The binder covers a mostly helical surface of its target, an ANTAR domain-containing protein from Streptomyces. Isoleucine, leucine and phenylalanine form a hydrophobic patch there, bordered by aspartates, a histidine, an arginine and a short loop bearing a lysine.

Target sequence: MSPSSPDPHTQSPAVSVDELVAELERVRAENRQLRQALASHAVIDQAIGVLTVLGRISPDDGFTVLREISQHTNIKLSAVAEHVLKYAQGAALPDVLLEEVRSALTRHTGGDRPL

Starting sequence of the 94-residue minibinder: DDEEYNLEDIDYFFYLALNYARDPEVRRVLESYRPEIRRLARALSREDFNRAFDRFAREQEEGGIDLVASPAIARRSLRRLAELLEEALRRAAQ

Here is the predicted structure of the unmutated complex.
């Protein structure tokens, strides 16, 4: 008698192997996107911190200001943030960004802004 | 690429909301709405998305709404954002 006399335990599930593989790839792609988003979120957080100091604005206003800079320059949010961080470290801002950062901070400081 | 610009704004918005959400139920509400709002944002031009999101943000500010104060407020706010994005998408399809 064969030691491999198992009872039929289960029938094939309704979900095929191909469907499981497709779902796994979908989850993996989403996971990669989330990891990339987390990295860019940290950069954006830091840039908002820089803007709150430079413009003496609230952190709540920082996201609004960064979005305005992004909109007016047509540069995506994370790229604007990277430039702002480099500027805080002593690098120059590209001219279009420098002008818009100053304009945006002026619009959101409510008037007098000490520097 | 409008899709990339829109999704960065939306993803950071949810990231902020999740950072401030202390109530696990508020966090579950946020996560439940995120896929639909991302799908809607992805489908819009940058201009249409910006107009809809700016209107949403203005309504929240004028109403003094703390999005993460309770599950009910979070649901209402995110439903409203989805409505504004859906309206923008319908107008673009005309």
């Amino acid at each position: 008698m064969s030691p491999s006399s198992p009872d039929p335990h289960t029938q094939s599930p309704a979900v095929s192997v191909d469907e499981l593989v497709a779902e796994l790839e979908r989850v993996r792609a989403e996971n990669r996107q989330l990891r990339q988003a987390l990295a860019s979120h940290a950069v954006i957080d830091q840039a908002i911190g820089v803007l709150t100091v430079l413009g003496r604005i609230s952190p709540d206003d920082g996201f609004t200001v960064l979005r305005e800079i992004s909109q007016h320059t047509n540069i995506k949010l994370s790229a604007v943030a990277e430039h702002v961080l480099k500027y805080a470290q002593g690098a120059a801002l590209p001219d279009v960004l420098l002008e818009e950062v100053r304009s945006a901070l002026t619009r959101h400081t409510g008037g007098d802004r000490p520097l | 690429d409008d899709e990339e610009y829109n999704l960065e704004d939306i993803d950071y918005f949810f990231y902020l909301a999740l950072n401030y959400a202390r109530d696990p139920e508020v966090r579950r509400v946020l996560e439940s709405y995120r896929p639909e709002i991302r799908r809607l944002a992805r489908a819009l031009s940058r201009e249409d998305f910006n107009r809809a999101f700016d209107r949403f943000a203005r309504e929240q500010e004028e109403g003094g709404i703390d999005l993460v104060a309770s599950p009910a407020i979070a649901r209402r706010s995110l439903r409203r954002l989805a409505e504004l994005l859906e309206e923008a998408l319908r107008r673009a399809a005309q």

All structures and binding outcomes described here are computed, not measured. Each variant is made from and compared with the baseline, the best design so far, and mutations always refer to the binder.

## Variant 1: position 12

With glutamate in place of Tyr12, predicted binding moves downward. The tyrosine, on the binder's first helix, rests against target His41, Ile44, Ile48 and Phe63 and hydrogen-bonds to Asp45. The variant has no reliable modelled placement, plausibly because glutamate brings a negative charge to hydrophobic side chains and an aspartate.

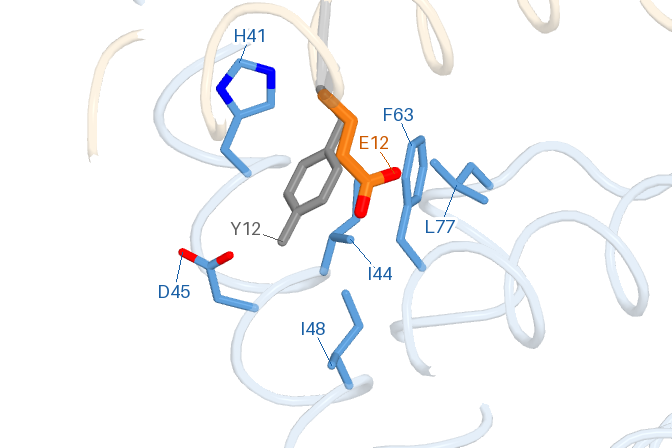
Glutamate (orange) in place of Tyr12 (gray), overlaid on the baseline pose, with target residues including His41, Asp45 and Phe63 (blue). Only one of the repeated predictions is pictured each time, with dashes for its possible hydrogen bonds; the text follows the consensus of the predictions, so the two can differ.

## Variant 2: position 11

Arginine in place of Asp11 is a large loss for predicted binding. The aspartate only grazes target His41, and the variant cannot be positioned with confidence. So slight a contact does not explain the result.

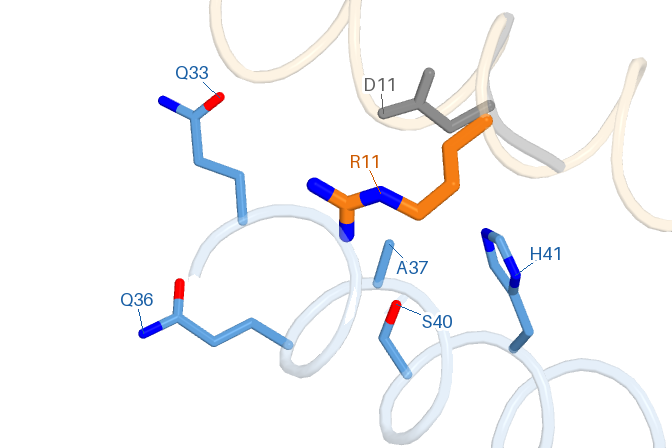
Arginine in place of Asp11, overlaid on the baseline pose, with target Ala37, Ser40 and His41.

## Variant 3: positions 4, 34 and 54

Introducing aspartate in place of Glu4, leucine in place of Arg34 and alanine in place of Asp54 greatly decreases predicted affinity. In the baseline, Glu4 brushes target Lys76, Arg34 makes no lasting contact, and Asp54, on the third helix, forms a salt bridge with target Arg67. Alanine cannot keep that bridge, but the new arrangement is uncertain and no single mutation can be blamed.

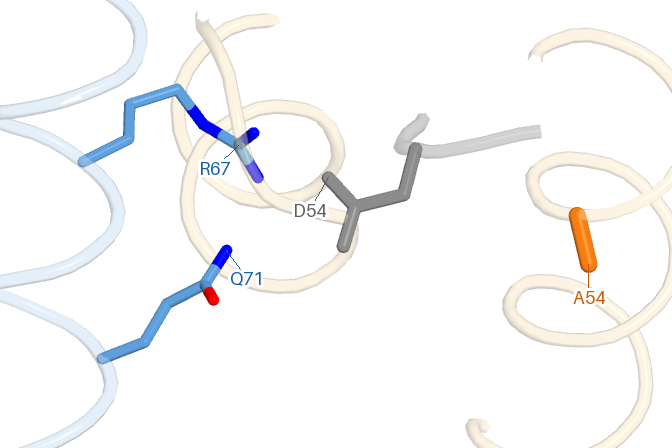
Alanine in place of Asp54, overlaid on the baseline pose, with target Arg67 and Gln71.

## Variant 4: position 16

Phenylalanine in place of Leu16 sends predicted binding down. The leucine, on the first helix, only just reaches target Phe63. A larger ring might seem a natural partner for that residue, yet no dependable complex emerges, and the contacts leave the reason open.

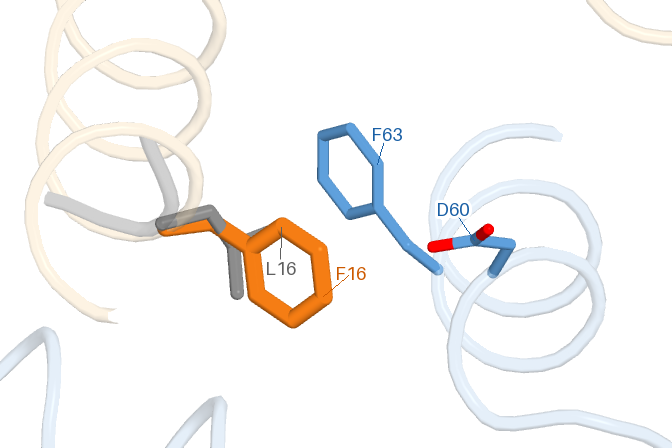
Phenylalanine in place of Leu16, with target Asp60 and Phe63.

## Variant 5: position 8

Valine in place of Glu8 amounts to a heavy loss for modelled binding. The glutamate packs and pairs its charge with target Lys76, and hydrogen-bonds to the backbone of Leu77 and Ser78 and to the Ser78 side chain. Valine offers neither charge nor a side-chain acceptor, which probably explains why the variant finds no convincing position.

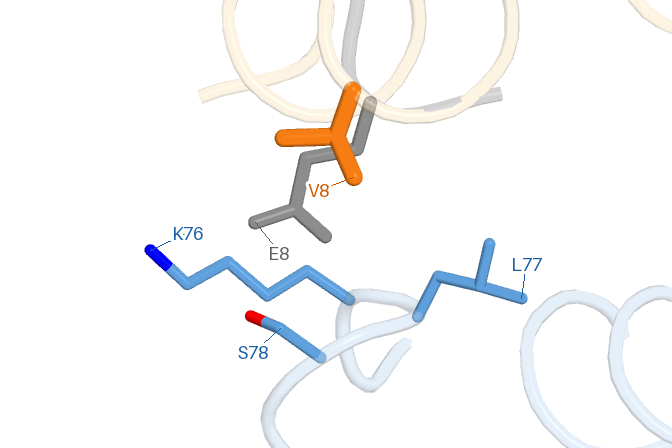
Valine in place of Glu8, overlaid on the baseline pose, with target Lys76, Leu77 and Ser78.

## Variant 6: position 16

Introducing arginine in place of Leu16 increases predicted affinity. Where leucine merely skims target Phe63, arginine lies against Pro59 and Asp60, hydrogen-bonding to the proline's backbone and forming a salt bridge with the aspartate. Its length and charge appear to suit this acidic edge.

Elsewhere in the binder, Glu8 gains packing with target Ser78 but loses its salt bridge, Asp9 stops packing against target Arg67, and Glu61 approaches the like charge of target Asp61. This variant becomes the baseline, carrying Arg16 forward.

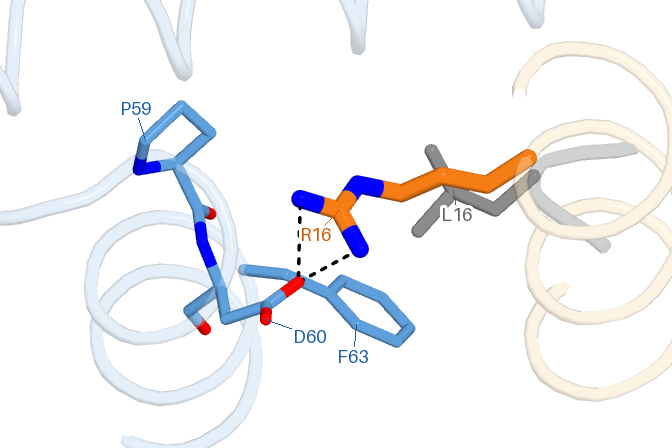
Arginine in place of Leu16, with target Pro59, Asp60 and Phe63.

## Variant 7: position 12

With alanine in place of Tyr12, expected binding falls. Of the tyrosine's target partners, which now include Leu77, alanine retains only Phe63, and binder Tyr15 also loses its hydrogen bond to target Asp45. New contacts, including a bond from binder Asn19 to that aspartate, apparently cannot make up for the missing ring.

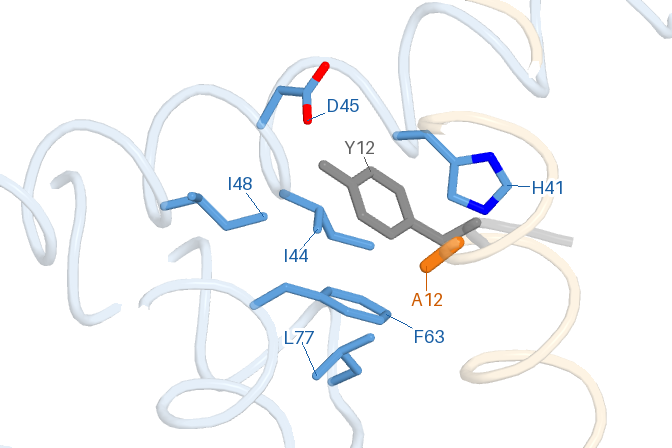
Alanine in place of Tyr12, with target Ile44, Asp45, Ile48 and Phe63.

## Variant 8: position 12

Tryptophan in place of Tyr12 is a large loss for computed binding. Tyrosine spans the hydrophobic patch and reaches target Asp45, whereas the variant has no trustworthy placement. The bulkier indole may fit poorly, and it lacks the hydroxyl.

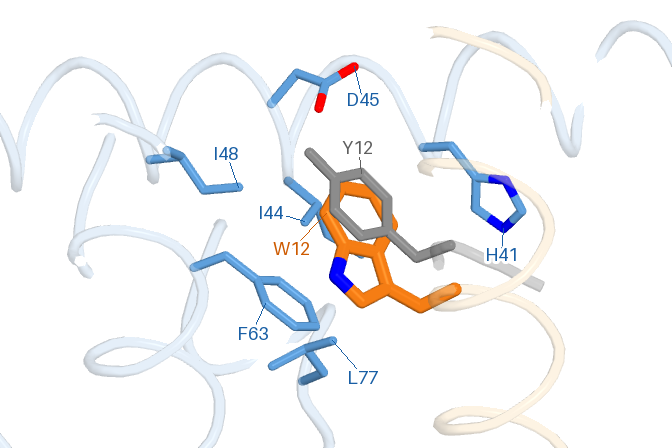
Tryptophan in place of Tyr12, with target His41, Asp45, Phe63 and Leu77.

## Variant 9: positions 3, 8 and 54

Introducing alanine in place of Glu3, aspartate in place of Glu8 and glutamine in place of Asp54 decreases predicted affinity. Position 3 has no stable target contact before or after. The shorter Asp8 keeps glutamate's hydrogen bonds but no longer packs against target Ser78. Gln54 gives up the salt bridge to target Arg67 and a hydrogen bond to Gln71, and binder Asn50 loses its bond to the same arginine. The cost cannot be divided among the mutations.

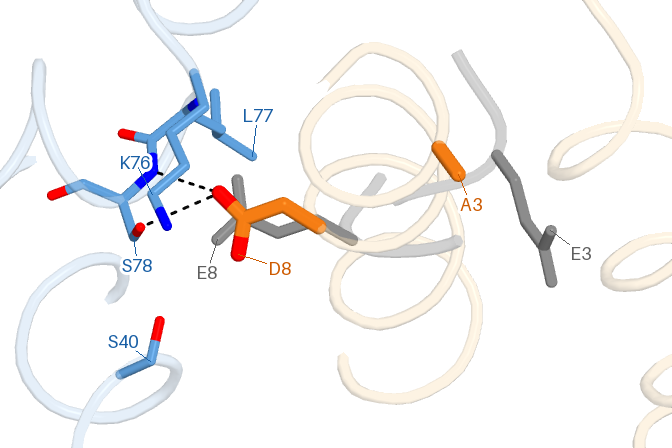
Aspartate in place of Glu8 and alanine in place of Glu3, with target Lys76, Leu77 and Ser78.

## Variant 10: position 15

Arginine in place of Tyr15 shifts predicted binding downward. This first-helix tyrosine lies against target His41 and Asp45 and hydrogen-bonds to the latter. Arginine keeps only the His41 contact, suggesting that an opposite charge needs suitable geometry to engage the aspartate.

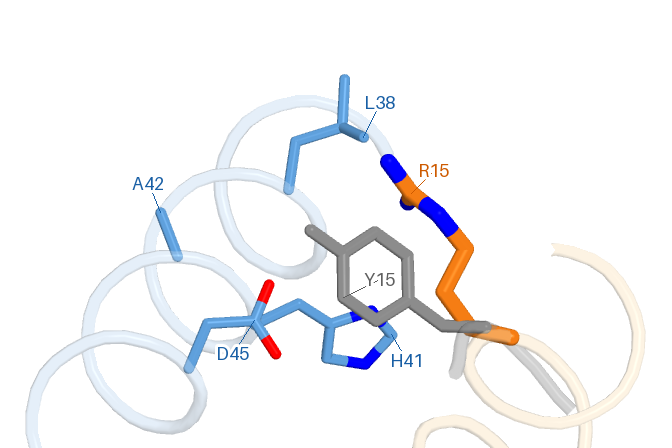
Arginine in place of Tyr15, with target His41 and Asp45.

## Variant 11: position 12

Phenylalanine in place of Tyr12 counts as a loss for modelled binding. The ring preserves most of the packing, though not with target Leu77, and the hydrogen bond to target Asp45 disappears. Binder Arg16 also loses its bond to the backbone of target Pro59. Since the two side chains differ only by a hydroxyl, that group seems to matter.

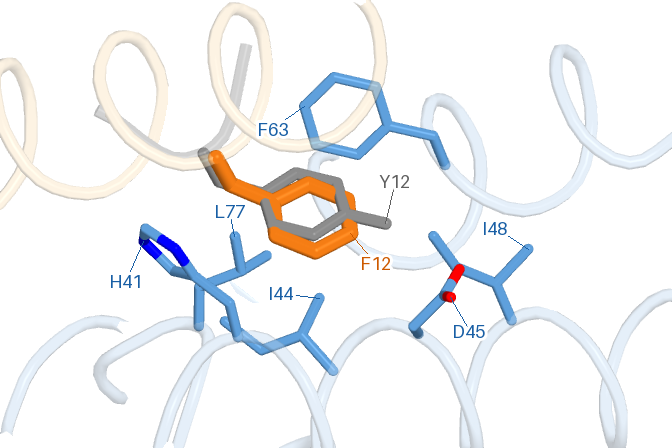
Phenylalanine in place of Tyr12, with target Ile44, Asp45, Ile48 and Phe63.

## Variant 12: positions 16, 20 and 46

Introducing phenylalanine in place of Arg16, histidine in place of Tyr20 and leucine in place of Arg46 sharply decreases expected affinity. In the baseline, Arg16 pairs with target Asp60, Tyr20 grazes target Pro59, and Arg46 hydrogen-bonds to target Asn74. Nonpolar replacements cannot supply either arginine's polar bonds, though the variant's geometry is unresolved and each mutation's share is unknown.

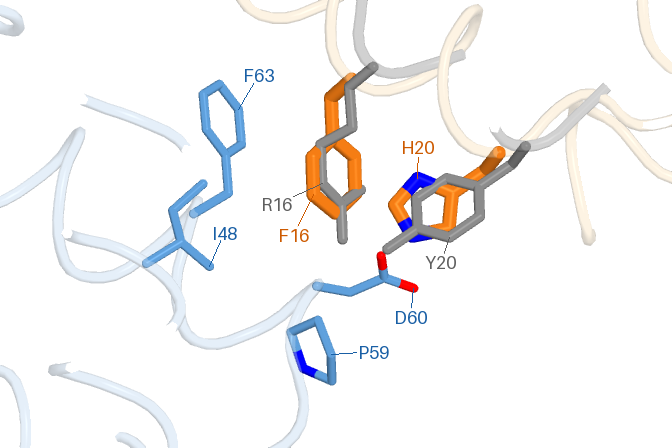
Phenylalanine in place of Arg16 and histidine in place of Tyr20, with target Pro59, Asp60 and Phe63.

## Variant 13: position 15

With phenylalanine in place of Tyr15, predicted binding drops steeply. The mutation removes only the hydroxyl that bonds to target Asp45, yet no reliable complex remains. A ring beside that carboxylate may be tolerable only when it brings a hydrogen-bond donor.

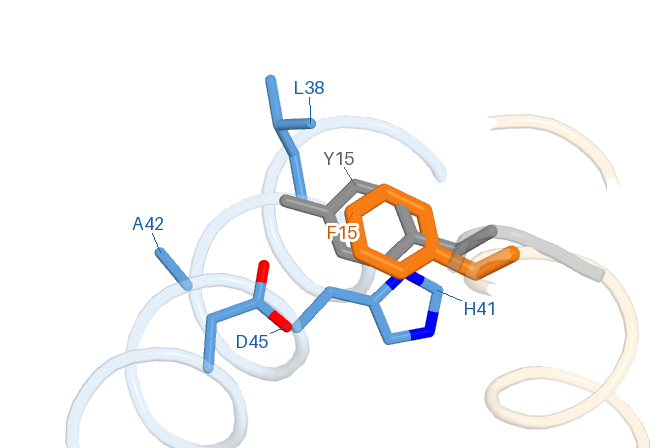
Phenylalanine in place of Tyr15, with target Leu38, His41 and Asp45.

## Variant 14: position 15

Threonine in place of Tyr15 is a severe loss for computed binding. Its own contacts are uncertain. Although it has a hydroxyl, it is probably too short to cover target His41 and reach Asp45 as tyrosine does.

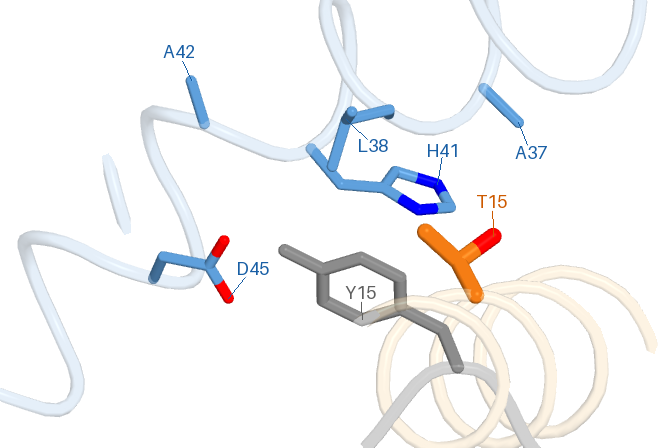
Threonine in place of Tyr15, with target His41, Ala42 and Asp45.

## Variant 15: positions 9, 42 and 54

Introducing methionine in place of Asp9, alanine in place of Arg42 and glutamine in place of Asp54 greatly increases predicted affinity. Both aspartates surrender salt bridges to target Arg67. Met9 instead nestles against target Phe63, Arg67 and Leu77, while Gln54 keeps the hydrogen bond to target Gln71 and adds packing there. Position 42, on the second helix, makes no lasting contact in either form. Binder Asn50 loses its bond to target Arg67, and binder Glu61 no longer lies close to target Asp61.

Methionine's flexible, nonpolar chain plausibly extends coverage of the hydrophobic patch, but no variant isolates its effect. All three mutations join Arg16 in the new baseline.

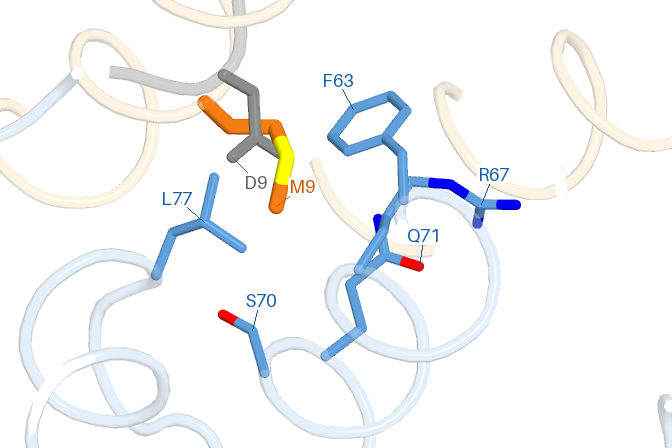
Methionine in place of Asp9, with target Phe63, Arg67 and Leu77.

## Variant 16: position 11

Tyrosine in place of Asp11 takes predicted binding sharply downward. The ring packs against target His41, which aspartate scarcely reaches, so the contacts do not account for the decline. Since arginine also fares badly here, small size or negative charge may matter.

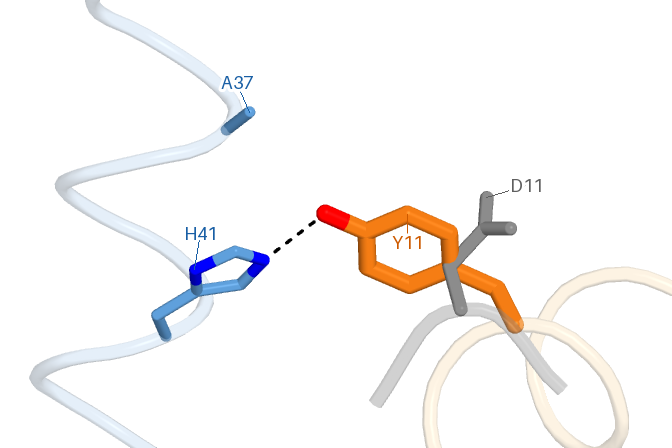
Tyrosine in place of Asp11, with target Ala37 and His41.

## Variant 17: position 4

Aspartate in place of Glu4 is essentially neutral for modelled binding. In this baseline Glu4 forms a salt bridge with target Lys76. Aspartate preserves it, and binder Glu8 regains its own bridge to that lysine. Either acid seems adequate, and the baseline keeps Glu4.

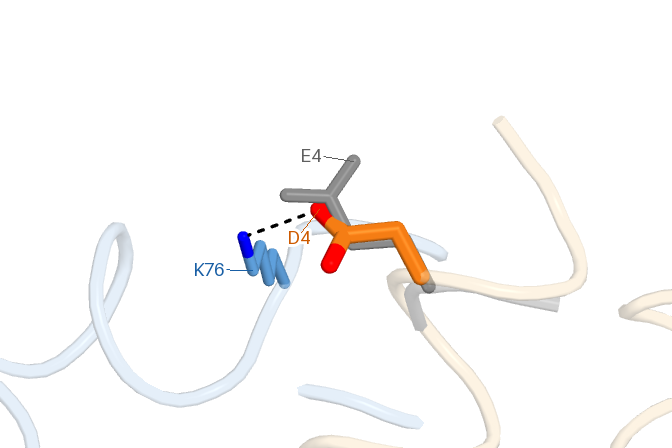
Aspartate in place of Glu4, with target Lys76.

## Variant 18: position 4

Introducing lysine in place of Glu4 greatly decreases predicted affinity. The variant cannot be placed securely, most likely because reversing the charge turns attraction to target Lys76 into repulsion.

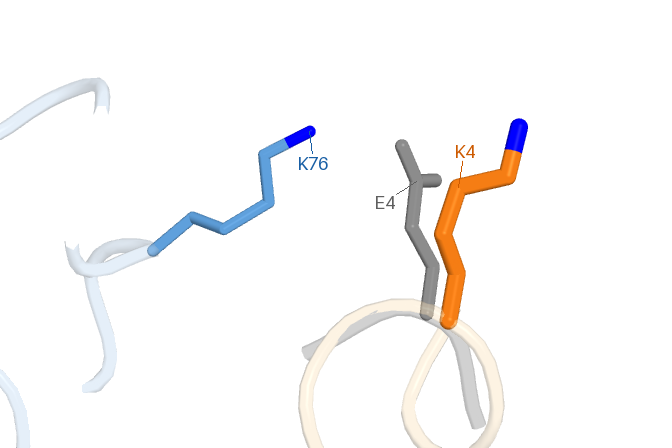
Lysine in place of Glu4, overlaid on the baseline pose, with target Lys76.

## Variant 19: positions 12, 16 and 61

With glutamine in place of Tyr12, tyrosine in place of Arg16 and tryptophan in place of Glu61, expected binding falls steeply. The binder loses its ring on the hydrophobic patch and the charge that pairs with target Asp60, whereas Glu61 has only a glancing contact with target Thr64. The first two changes are plausible causes, but the new complex is too uncertain to read and the effects cannot be separated.

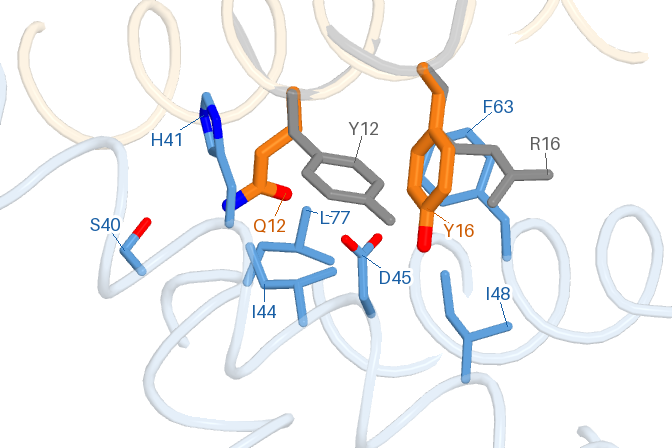
Glutamine in place of Tyr12 and tyrosine in place of Arg16, overlaid on the baseline pose, with target His41, Asp45 and Phe63.

## The best design and what the target favors

Variant 15 is the best design overall, with predicted binding far better than the start and a confidently modelled interface. It differs from the start by Met9, Arg16, Ala42 and Gln54.

Final sequence: DDEEYNLEMIDYFFYRALNYARDPEVRRVLESYRPEIRRLAAALSREDFNRAFQRFAREQEEGGIDLVASPAIARRSLRRLAELLEEALRRAAQ

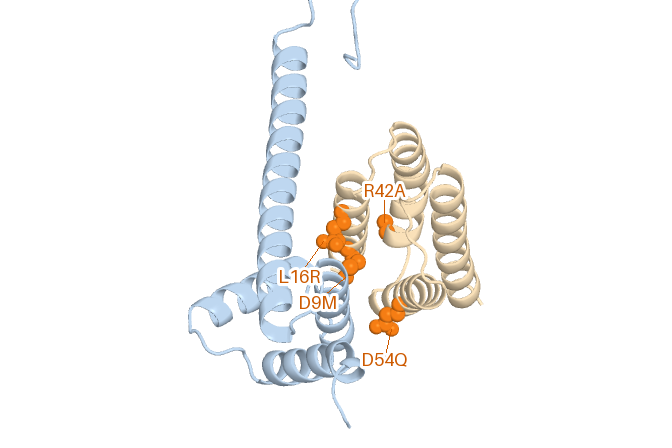
The final complex, with the target pale blue, the binder pale orange and side chains that differ from the start as orange spheres.

The predictions favor an interface carried mainly by the binder's first helix. Tyrosine is preferred at positions 12 and 15, where the rings pack against the target and both hydroxyls reach its Asp45. Glutamate at position 8 suits the backbone of target Leu77 and Ser78, either acid at position 4 complements target Lys76, and arginine at position 16 meets target Asp60. Aspartate is favored at position 11, for reasons the contacts do not reveal. Met9, Ala42 and Gln54 are favored as a set, with methionine on the hydrophobic patch. On the binder's third helix, Arg46, Asn50, Phe53 and Gln54 give support along target Arg67, Gln71 and Asn74.

The predictions disfavor replacing either tyrosine, even with phenylalanine, and they disfavor lysine at position 4, valine at 8, bulky side chains at 11 and phenylalanine at 16. The preferred pattern is nonpolar packing over the hydrophobic patch, with matched charges and well-placed hydrogen bonds around its rim.